# Designing a nanobody against a DUF2653 protein

The target is the DUF2653 domain-containing protein from *Peribacillus deserti*.

Target sequence: MEILFNEQDLIDSLCVYTSLRENIPPEQVQADLGYDQEYGFSASSLAYGRTLRFDEQDMIDAVADYLQEYHQFRPDSLHVKFSYLEEDGIAAVIQVNNSY

Starting nanobody, numbered sequentially along its chain: QVQLVETGGGLVQTGGSLRLSCKASGRTSSIDKMGWFRQAPGKERDFVAKIRWSGGSTTYADSVKGRFTISRDNASNMVYLLMNNLKPEDTAVYYCAATPFGDIGPYPSDDNAYWGQGTQVTVSS

Computed backbone of the complex, before any changes:
């Protein structure tokens, strides 16, 4: 099974990730996505004048937590792959590898 | 609530090796990532390497890839930086850092990291 996260889905996952970890209402969090050729995918969140930075594995953890929290997927059954397309921005494909 | 103490710095000739150590104490169960930074005289503090506490994944600055290795000792709350093939441009004060949440580098979060006092590494030609 594959799940597609567009740019807004990824932003939402980071807002929730920041909200739960920092005990901040998610509507008070602004998240942005980035790509850097040397270090790859990254993100940031801004809340109460404070910026948190996230590397690619942090973004994977945010997606996994989001899917577990709202859709009850097991994190170890997920394989997340990010992409950058000029027309669509940053997106992710999540492969769910269930064992029977 | 986390204290970090670096050791292992010193004077070494070009081509030589050193191993830096960082001992974490206090509320160490909250640490998510640890890493190393360096600051040469008159320059900004630069990212060197980081290691994620869960899973042990590592990231290196391009300038040190293939020469430096970051590692963690699970038994002792220690993080190490093995520095091989040292060059004069590696001369700096090396700082250990830890964060409970978010990234510590190369794009560090605001006011989210604990820092050690630093240890001097000097590489002579």

Every structure and binding outcome here is a computed prediction, with no measurement behind it.

## 1. R52→F and S54→T

Is it correct to say that a candidate with R52→F and S54→T outperforms the starting design? No, it is predicted to underperform.

The binder's R52, in CDR2, forms salt bridges with target D55, D58 and D61 and rests against target Q57. Its neighbour S54 has no steady contact. The candidate cannot be placed reliably on the target. Removing a positive charge from an acidic patch is a plausible cause, though the two swaps are not separated. We keep the starting design.

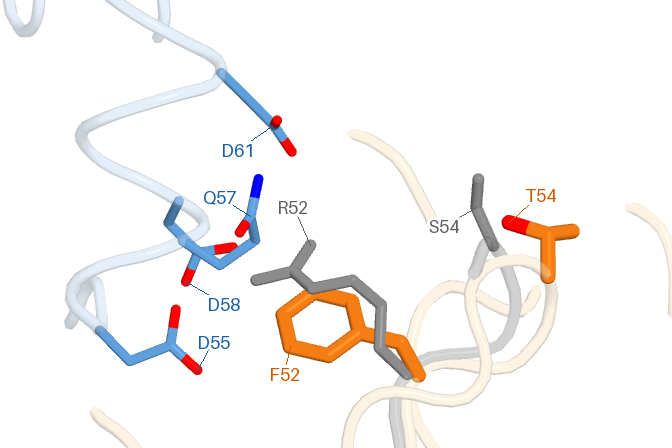
R52→F and S54→T are laid onto the earlier pose near target D55, Q57, D58 and D61, with old side chains gray, new ones orange and target residues blue. These views use one predicted model apiece and draw its polar contacts as dashes; the text counts only contacts that most of the models share.

## 2. P100→W and S109→L

Do P100→W and S109→L reduce the binder's affinity? Yes, the prediction is that they do.

Both sit in CDR3. P100 makes a backbone hydrogen bond to target R21, while S109 lies against target L52 and hydrogen-bonds to the backbone of target R53. Tryptophan gives up proline's rigidity, and leucine has no hydroxyl. Either could explain why no dependable pose emerges.

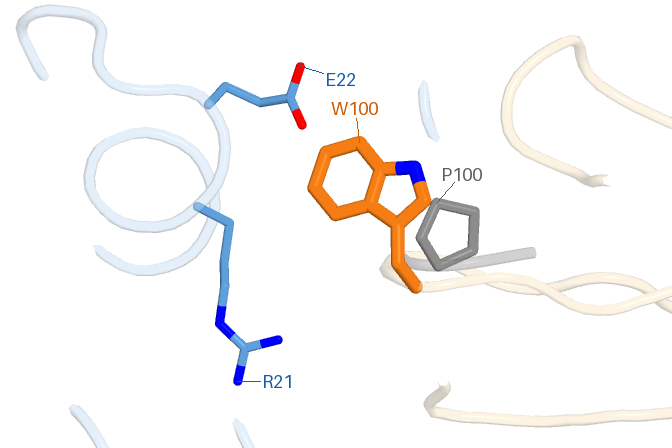
P100→W is shown with target R21 and E22.

## 3. R52→F, G55→R and D110→H

Does the binder bind better with R52→F, G55→R and D110→H? No, it is expected to bind worse.

The R52 charge goes again, and an arginine replaces the binder's G55, which has no steady contact. In CDR3, D110 packs and hydrogen-bonds against target T51. With several changes and an uncertain pose, we cannot single out a cause.

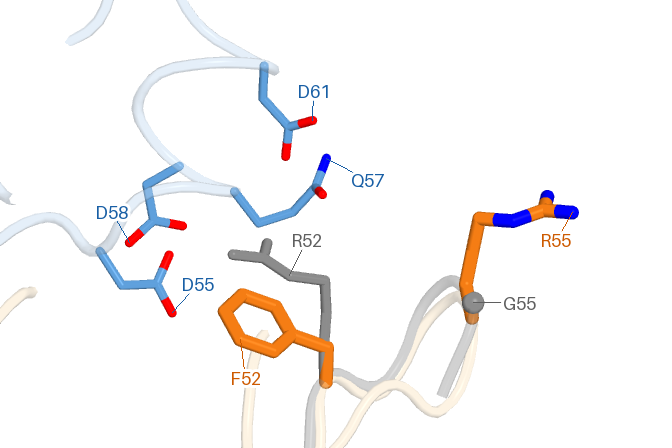
R52→F and G55→R are laid onto the earlier pose near target D55, Q57, D58 and D61.

## 4. R52→Y and D110→G

Would you call R52→Y with D110→G better, worse or a tie? Worse, by prediction.

Tyrosine can hydrogen-bond, but it cannot reproduce the salt bridges of R52. Glycine removes the side chain next to target T51 and may loosen CDR3. Again the binder finds no reliable placement, and either swap could be responsible.

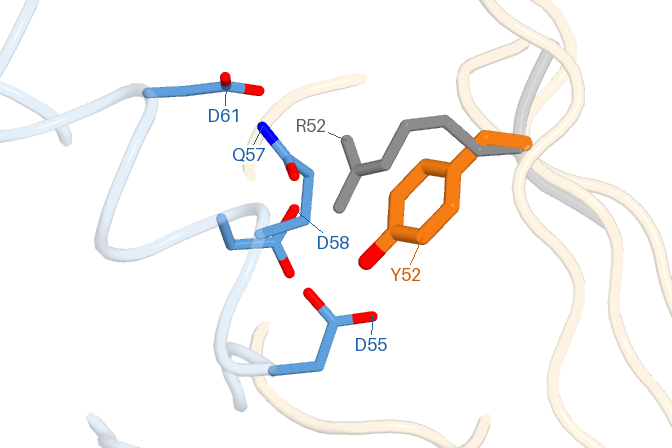
R52→Y is laid onto the earlier pose near target D55, Q57, D58 and D61.

## 5. D110→H

Does D110→H alone leave the binder better or worse off than the best design so far? Its predicted binding is worse.

This swap is isolated, and it is enough to make the pose uncertain. The hydrogen bonds from D110 go to the backbone of target T51, one of them from its own backbone. In this pose, the small aspartate may hold the loop in a way that a bulkier histidine cannot. The starting design still leads.

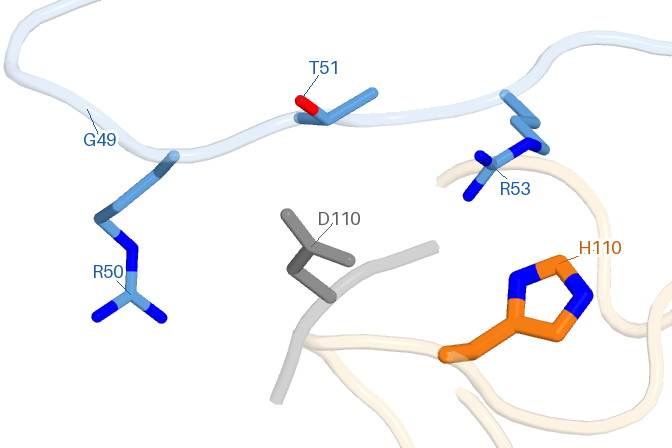
D110→H is shown with target G49, R50, T51 and R53.

## 6. D103→N and N112→Y

Is it correct that D103→N with N112→Y outperforms the best design so far? No, the candidate is computed to fall behind.

In CDR3, D103 pairs backbone to backbone with target R53 and packs along target R53, F54 and D55, close to the like charges of target D55 and D58. Asparagine should ease that repulsion, yet no trustworthy pose results. Tyrosine might crowd target L52, where N112 rests, but we cannot tell the two effects apart.

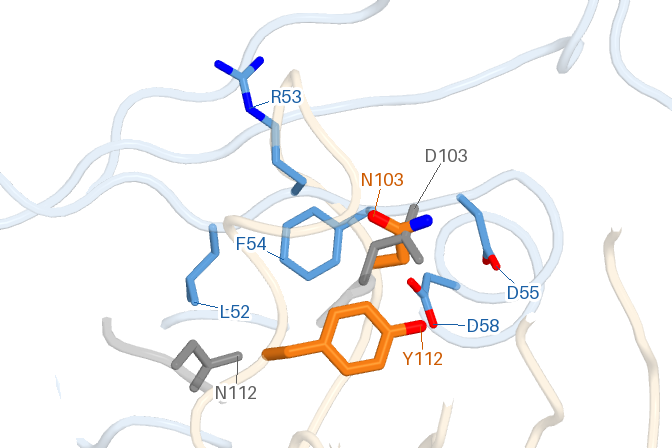
D103→N and N112→Y are laid onto the earlier pose near target L52, R53, F54, D55 and D58.

## 7. S29→F, S54→T and G55→R

Do S29→F, S54→T and G55→R reduce affinity? No, they are predicted to raise it.

None of the original residues has a steady contact, and F29 in CDR1 still has none. In CDR2, T54 just grazes target R21, while R55 packs against target D61 and D65 and forms salt bridges with both. A long, positive side chain suits this acidic helix, making R55 the likeliest contributor, although it is not tested alone.

The pose also shifts. The binder's D32 gains a salt bridge to target R21, G102 pairs with the backbone of target R53, and I104 packs against that same arginine. The binder's K50 loses its salt bridge to target D55, and its framework D62 leaves the like-charged target E38. We carry all three swaps forward.

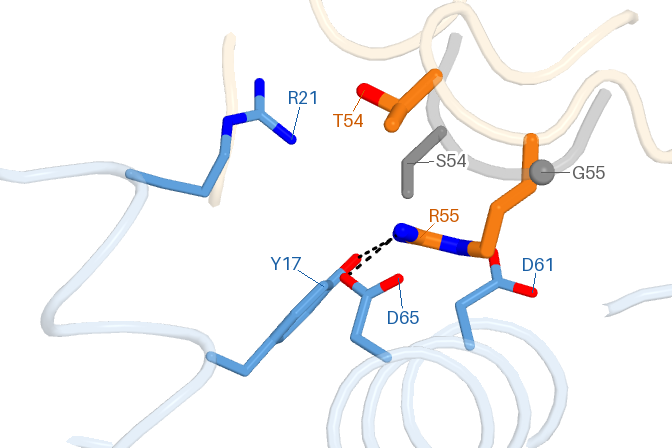
G55→R and S54→T are shown near target Y17, R21, D61 and D65, with the old binder laid onto the new pose.

## 8. R52→F

Does this new design bind better with R52→F alone? No, its predicted binding is far worse.

R52 still bridges to target D55, D58 and D61, and with phenylalanine there the pose becomes unreliable. We can infer that, with the rest of this sequence unchanged, those salt bridges matter. R52 stays.

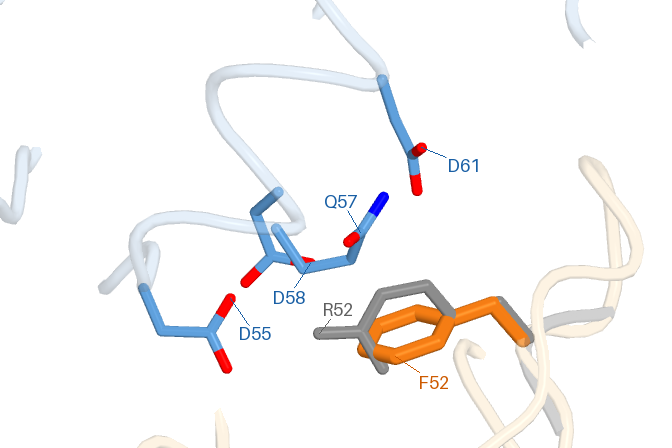
R52→F is laid onto the earlier pose near target D55, Q57, D58 and D61.

## 9. S57→T and F101→L

Are S57→T and F101→L together better, worse or a tie? Far worse, according to the prediction.

The binder's S57, in CDR2, only brushes target Q57 and D61. F101, in CDR3, nestles among target Y17, T18, R21, E22, L52 and F54, where helix meets strand. The candidate has no convincing pose. Leucine probably fills that site less well than a broad aromatic ring, though threonine's extra methyl group may also cost something.

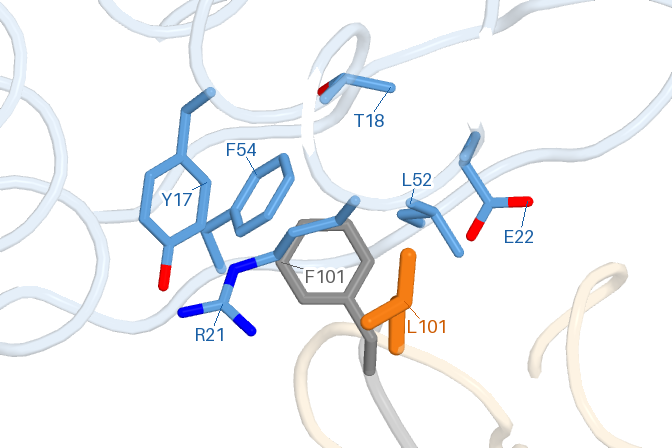
F101→L is shown with target Y17, T18, R21, E22, L52 and F54.

## 10. A113→D

Does A113→D leave binding better or worse? It is modelled as far worse.

A113, in CDR3, has no steady contact with the target, so the contacts do not explain why the pose becomes uncertain. An added charge might disturb the loop's own fold.

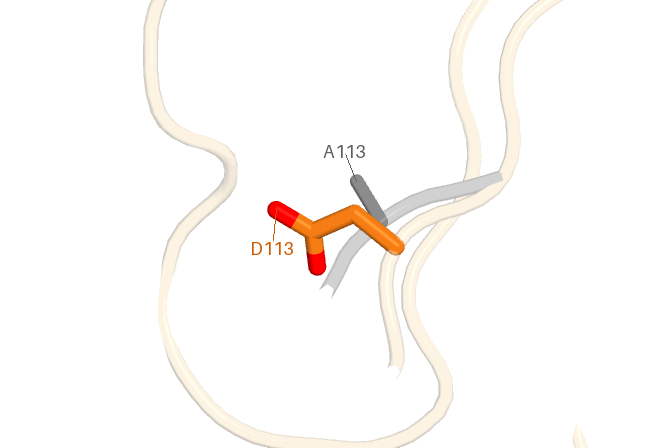
A113→D is laid onto the earlier pose, with no target residue close enough to be drawn.

## 11. D32→E and R55→M

Is it correct that D32→E with R55→M outperforms the best design so far? No, it is predicted to underperform by a wide margin.

The binder's D32, in CDR1, bridges to target R21 while sitting near the like-charged target D58. Glutamate keeps that charge but moves it outward. Methionine keeps much of the length of R55 but cannot form its salt bridges to target D61 and D65. Either change could account for the lack of a settled pose.

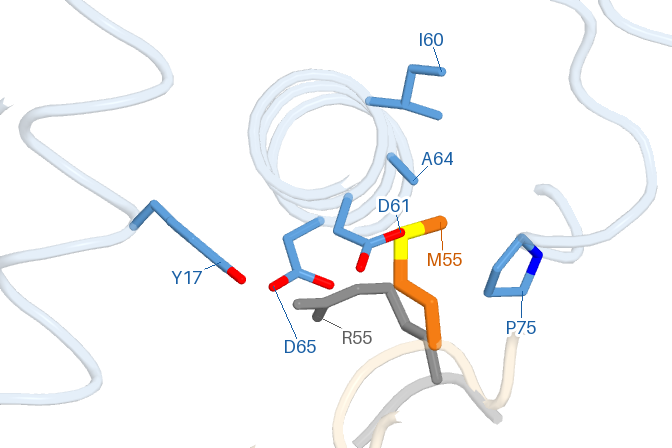
R55→M is laid onto the earlier pose near target Y17, I60, D61, A64, D65 and P75.

## 12. I31→G, G102→Q and D103→G

Do I31→G, G102→Q and D103→G reduce affinity? Yes, the computed drop is large.

I31 in CDR1 lightly touches target R21, and D103 now only skims target R53. G102 makes the backbone hydrogen bond to target R53, which may require glycine's small size or freedom to bend. The new glycines could also loosen their loops. No reliable pose is available to decide between these ideas.

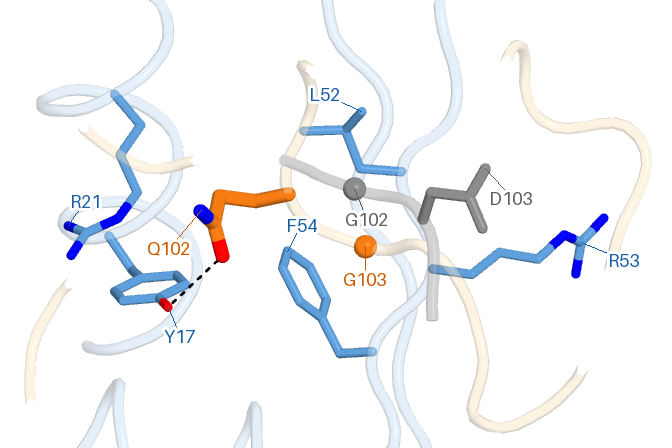
G102→Q and D103→G are shown with target Y17, R21, L52, R53 and F54.

## 13. R52→F and D103→E

Does the binder bind better with R52→F and D103→E? Yes, it is predicted to bind better.

F52 gives up the arginine's salt bridges and packs against target Q57 and D58. E103, like the aspartate before it, makes only glancing contact with target R53. Elsewhere, the binder's K50 regains its salt bridge to target D55 and T54 settles against target R21, while D32 loses its bridge to that arginine.

Compare candidate 8, which differs only in having D103 and fares far worse. Glutamate at 103 therefore makes the difference when F52 is present, although its own contact does not explain why. K50 may partly replace the lost charge. D103→E is not tested alone, and we carry both swaps forward.

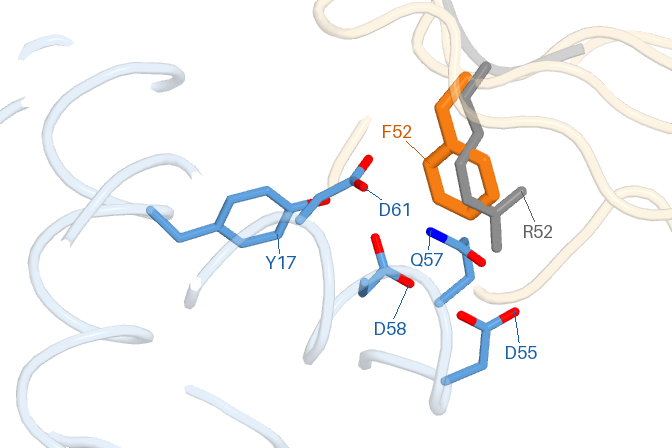
R52→F is shown with target Y17, D55, Q57, D58 and D61.

## 14. T54→S, E103→D and A113→D

Would you rate T54→S, E103→D and A113→D as better, worse or a tie? The prediction is far worse.

Serine removes a methyl group from T54, which packs against target R21. The candidate also restores the F52 and D103 pairing of candidate 8 and repeats the swap of candidate 10. Any of these could leave it without a dependable pose.

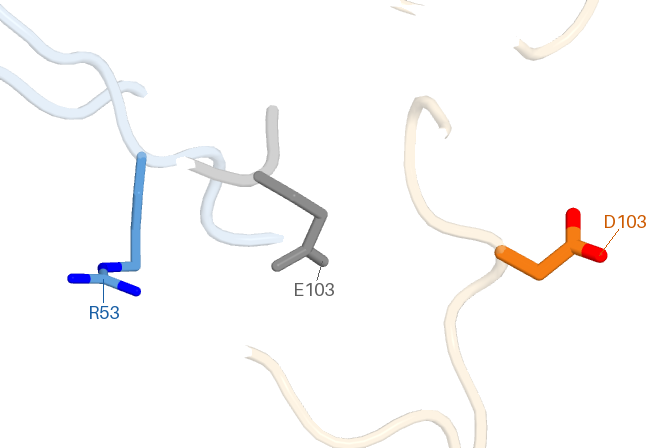
E103→D is laid onto the earlier pose near target R53.

## 15. G105→L

Does G105→L leave the binder binding better or worse? Better, by prediction.

G105 in CDR3 has no steady contact, and leucine only brushes target D55. Nearby, however, the binder's E103 now forms a salt bridge with target R53. Replacing a flexible glycine may steady the loop and position that glutamate, so the benefit looks indirect. L105 joins the best design so far.

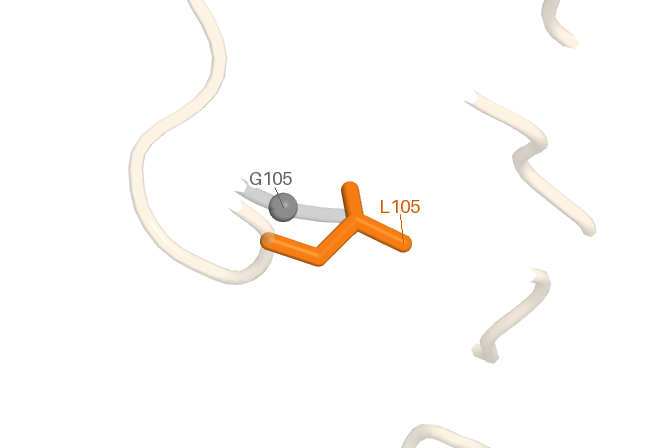
G105→L is shown, with no target residue close enough to be drawn.

## 16. T54→S, R55→D and S57→T

Is it correct that T54→S, R55→D and S57→T outperform the best design so far? No, the candidate is expected to do far worse.

By now the binder's R55 packs against target D61 and A64, bridges to target D65 and hydrogen-bonds to target Q68. Aspartate would bring a negative charge to that acidic surface, the most obvious reason for the uncertain pose. The other swaps may contribute, since T54 rests on target R21 and S57 hydrogen-bonds to target Q57 and D61.

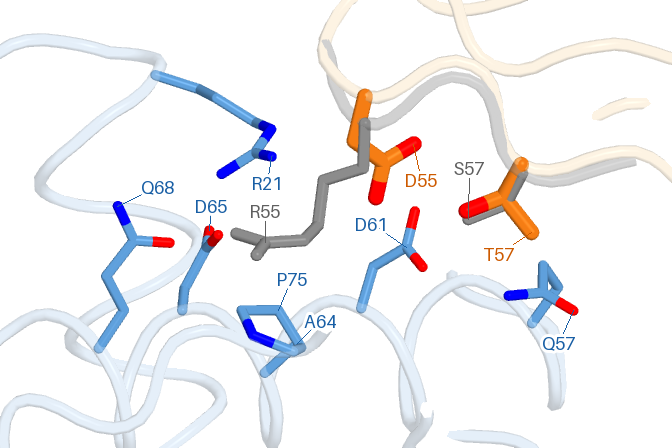
R55→D and S57→T are laid onto the earlier pose near target R21, Q57, D61, A64, D65, Q68 and P75.

## 17. Y107→D and D110→H

Do Y107→D and D110→H reduce affinity? No, predicted binding stays about the same.

In CDR3, Y107 only grazes target R53, whereas D107 forms a salt bridge with it. That brings no clear gain, perhaps because the binder's E103 already pairs with this arginine. Position 110 has no steady contact before or after, which may explain why histidine is tolerated here but not in candidate 5. Neither swap is kept.

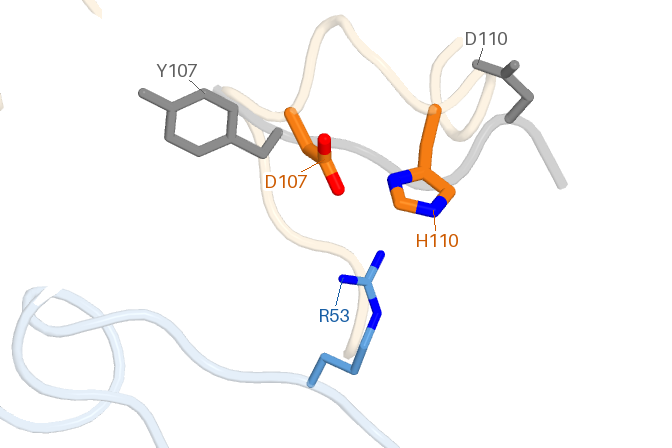
Y107→D and D110→H are shown with target R53.

## What this target wants

The best design overall is candidate 15, carrying S29→F, R52→F, S54→T, G55→R, D103→E and G105→L. It is predicted to bind far better than the start, with a confidently modelled interface.

Final sequence: QVQLVETGGGLVQTGGSLRLSCKASGRTFSIDKMGWFRQAPGKERDFVAKIFWTRGSTTYADSVKGRFTISRDNASNMVYLLMNNLKPEDTAVYYCAATPFGEILPYPSDDNAYWGQGTQVTVSS

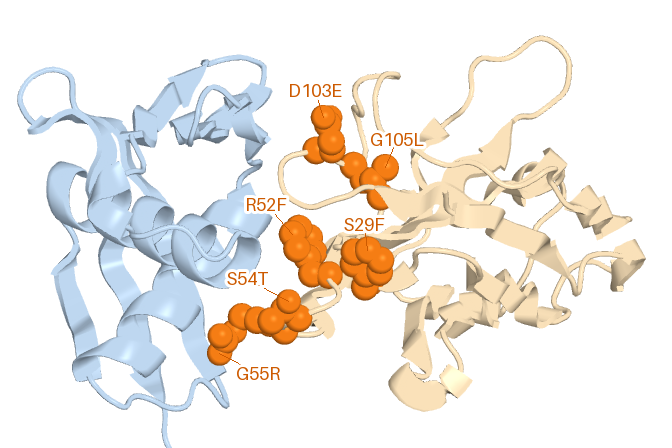
The whole final complex is shown with the target pale blue, the binder pale orange and side chains that differ from the start as orange spheres.

The predictions favor positive side chains facing the target's acidic surface: binder K33 at target D58, K50 at target D55 and R55 at target D65. Between these charges, the binder's F52 packs against target Q57 and D58, and the small hydroxyl of S57 hydrogen-bonds to target Q57 and D61. The binder's T54 rests against target R21.

In CDR3, they favor the aromatic F101 in the site lined by target Y17, T18, R21, E22, L52 and F54. Target R53 is the other focus, engaged by the backbone of G102, the negative charge of E103, the hydrophobic I104 and a hydrogen bond from S109. Leucine at binder position 105 seems to support this arrangement.

The predictions most clearly disfavor F52 paired with D103, and aspartate at binder position 113. Removing or reversing the charge of R55, shrinking F101 and enlarging G102 also look risky, though each is seen only alongside other swaps. The outcomes at binder positions 52 and 110 suggest judging every swap within the sequence and pose that surround it.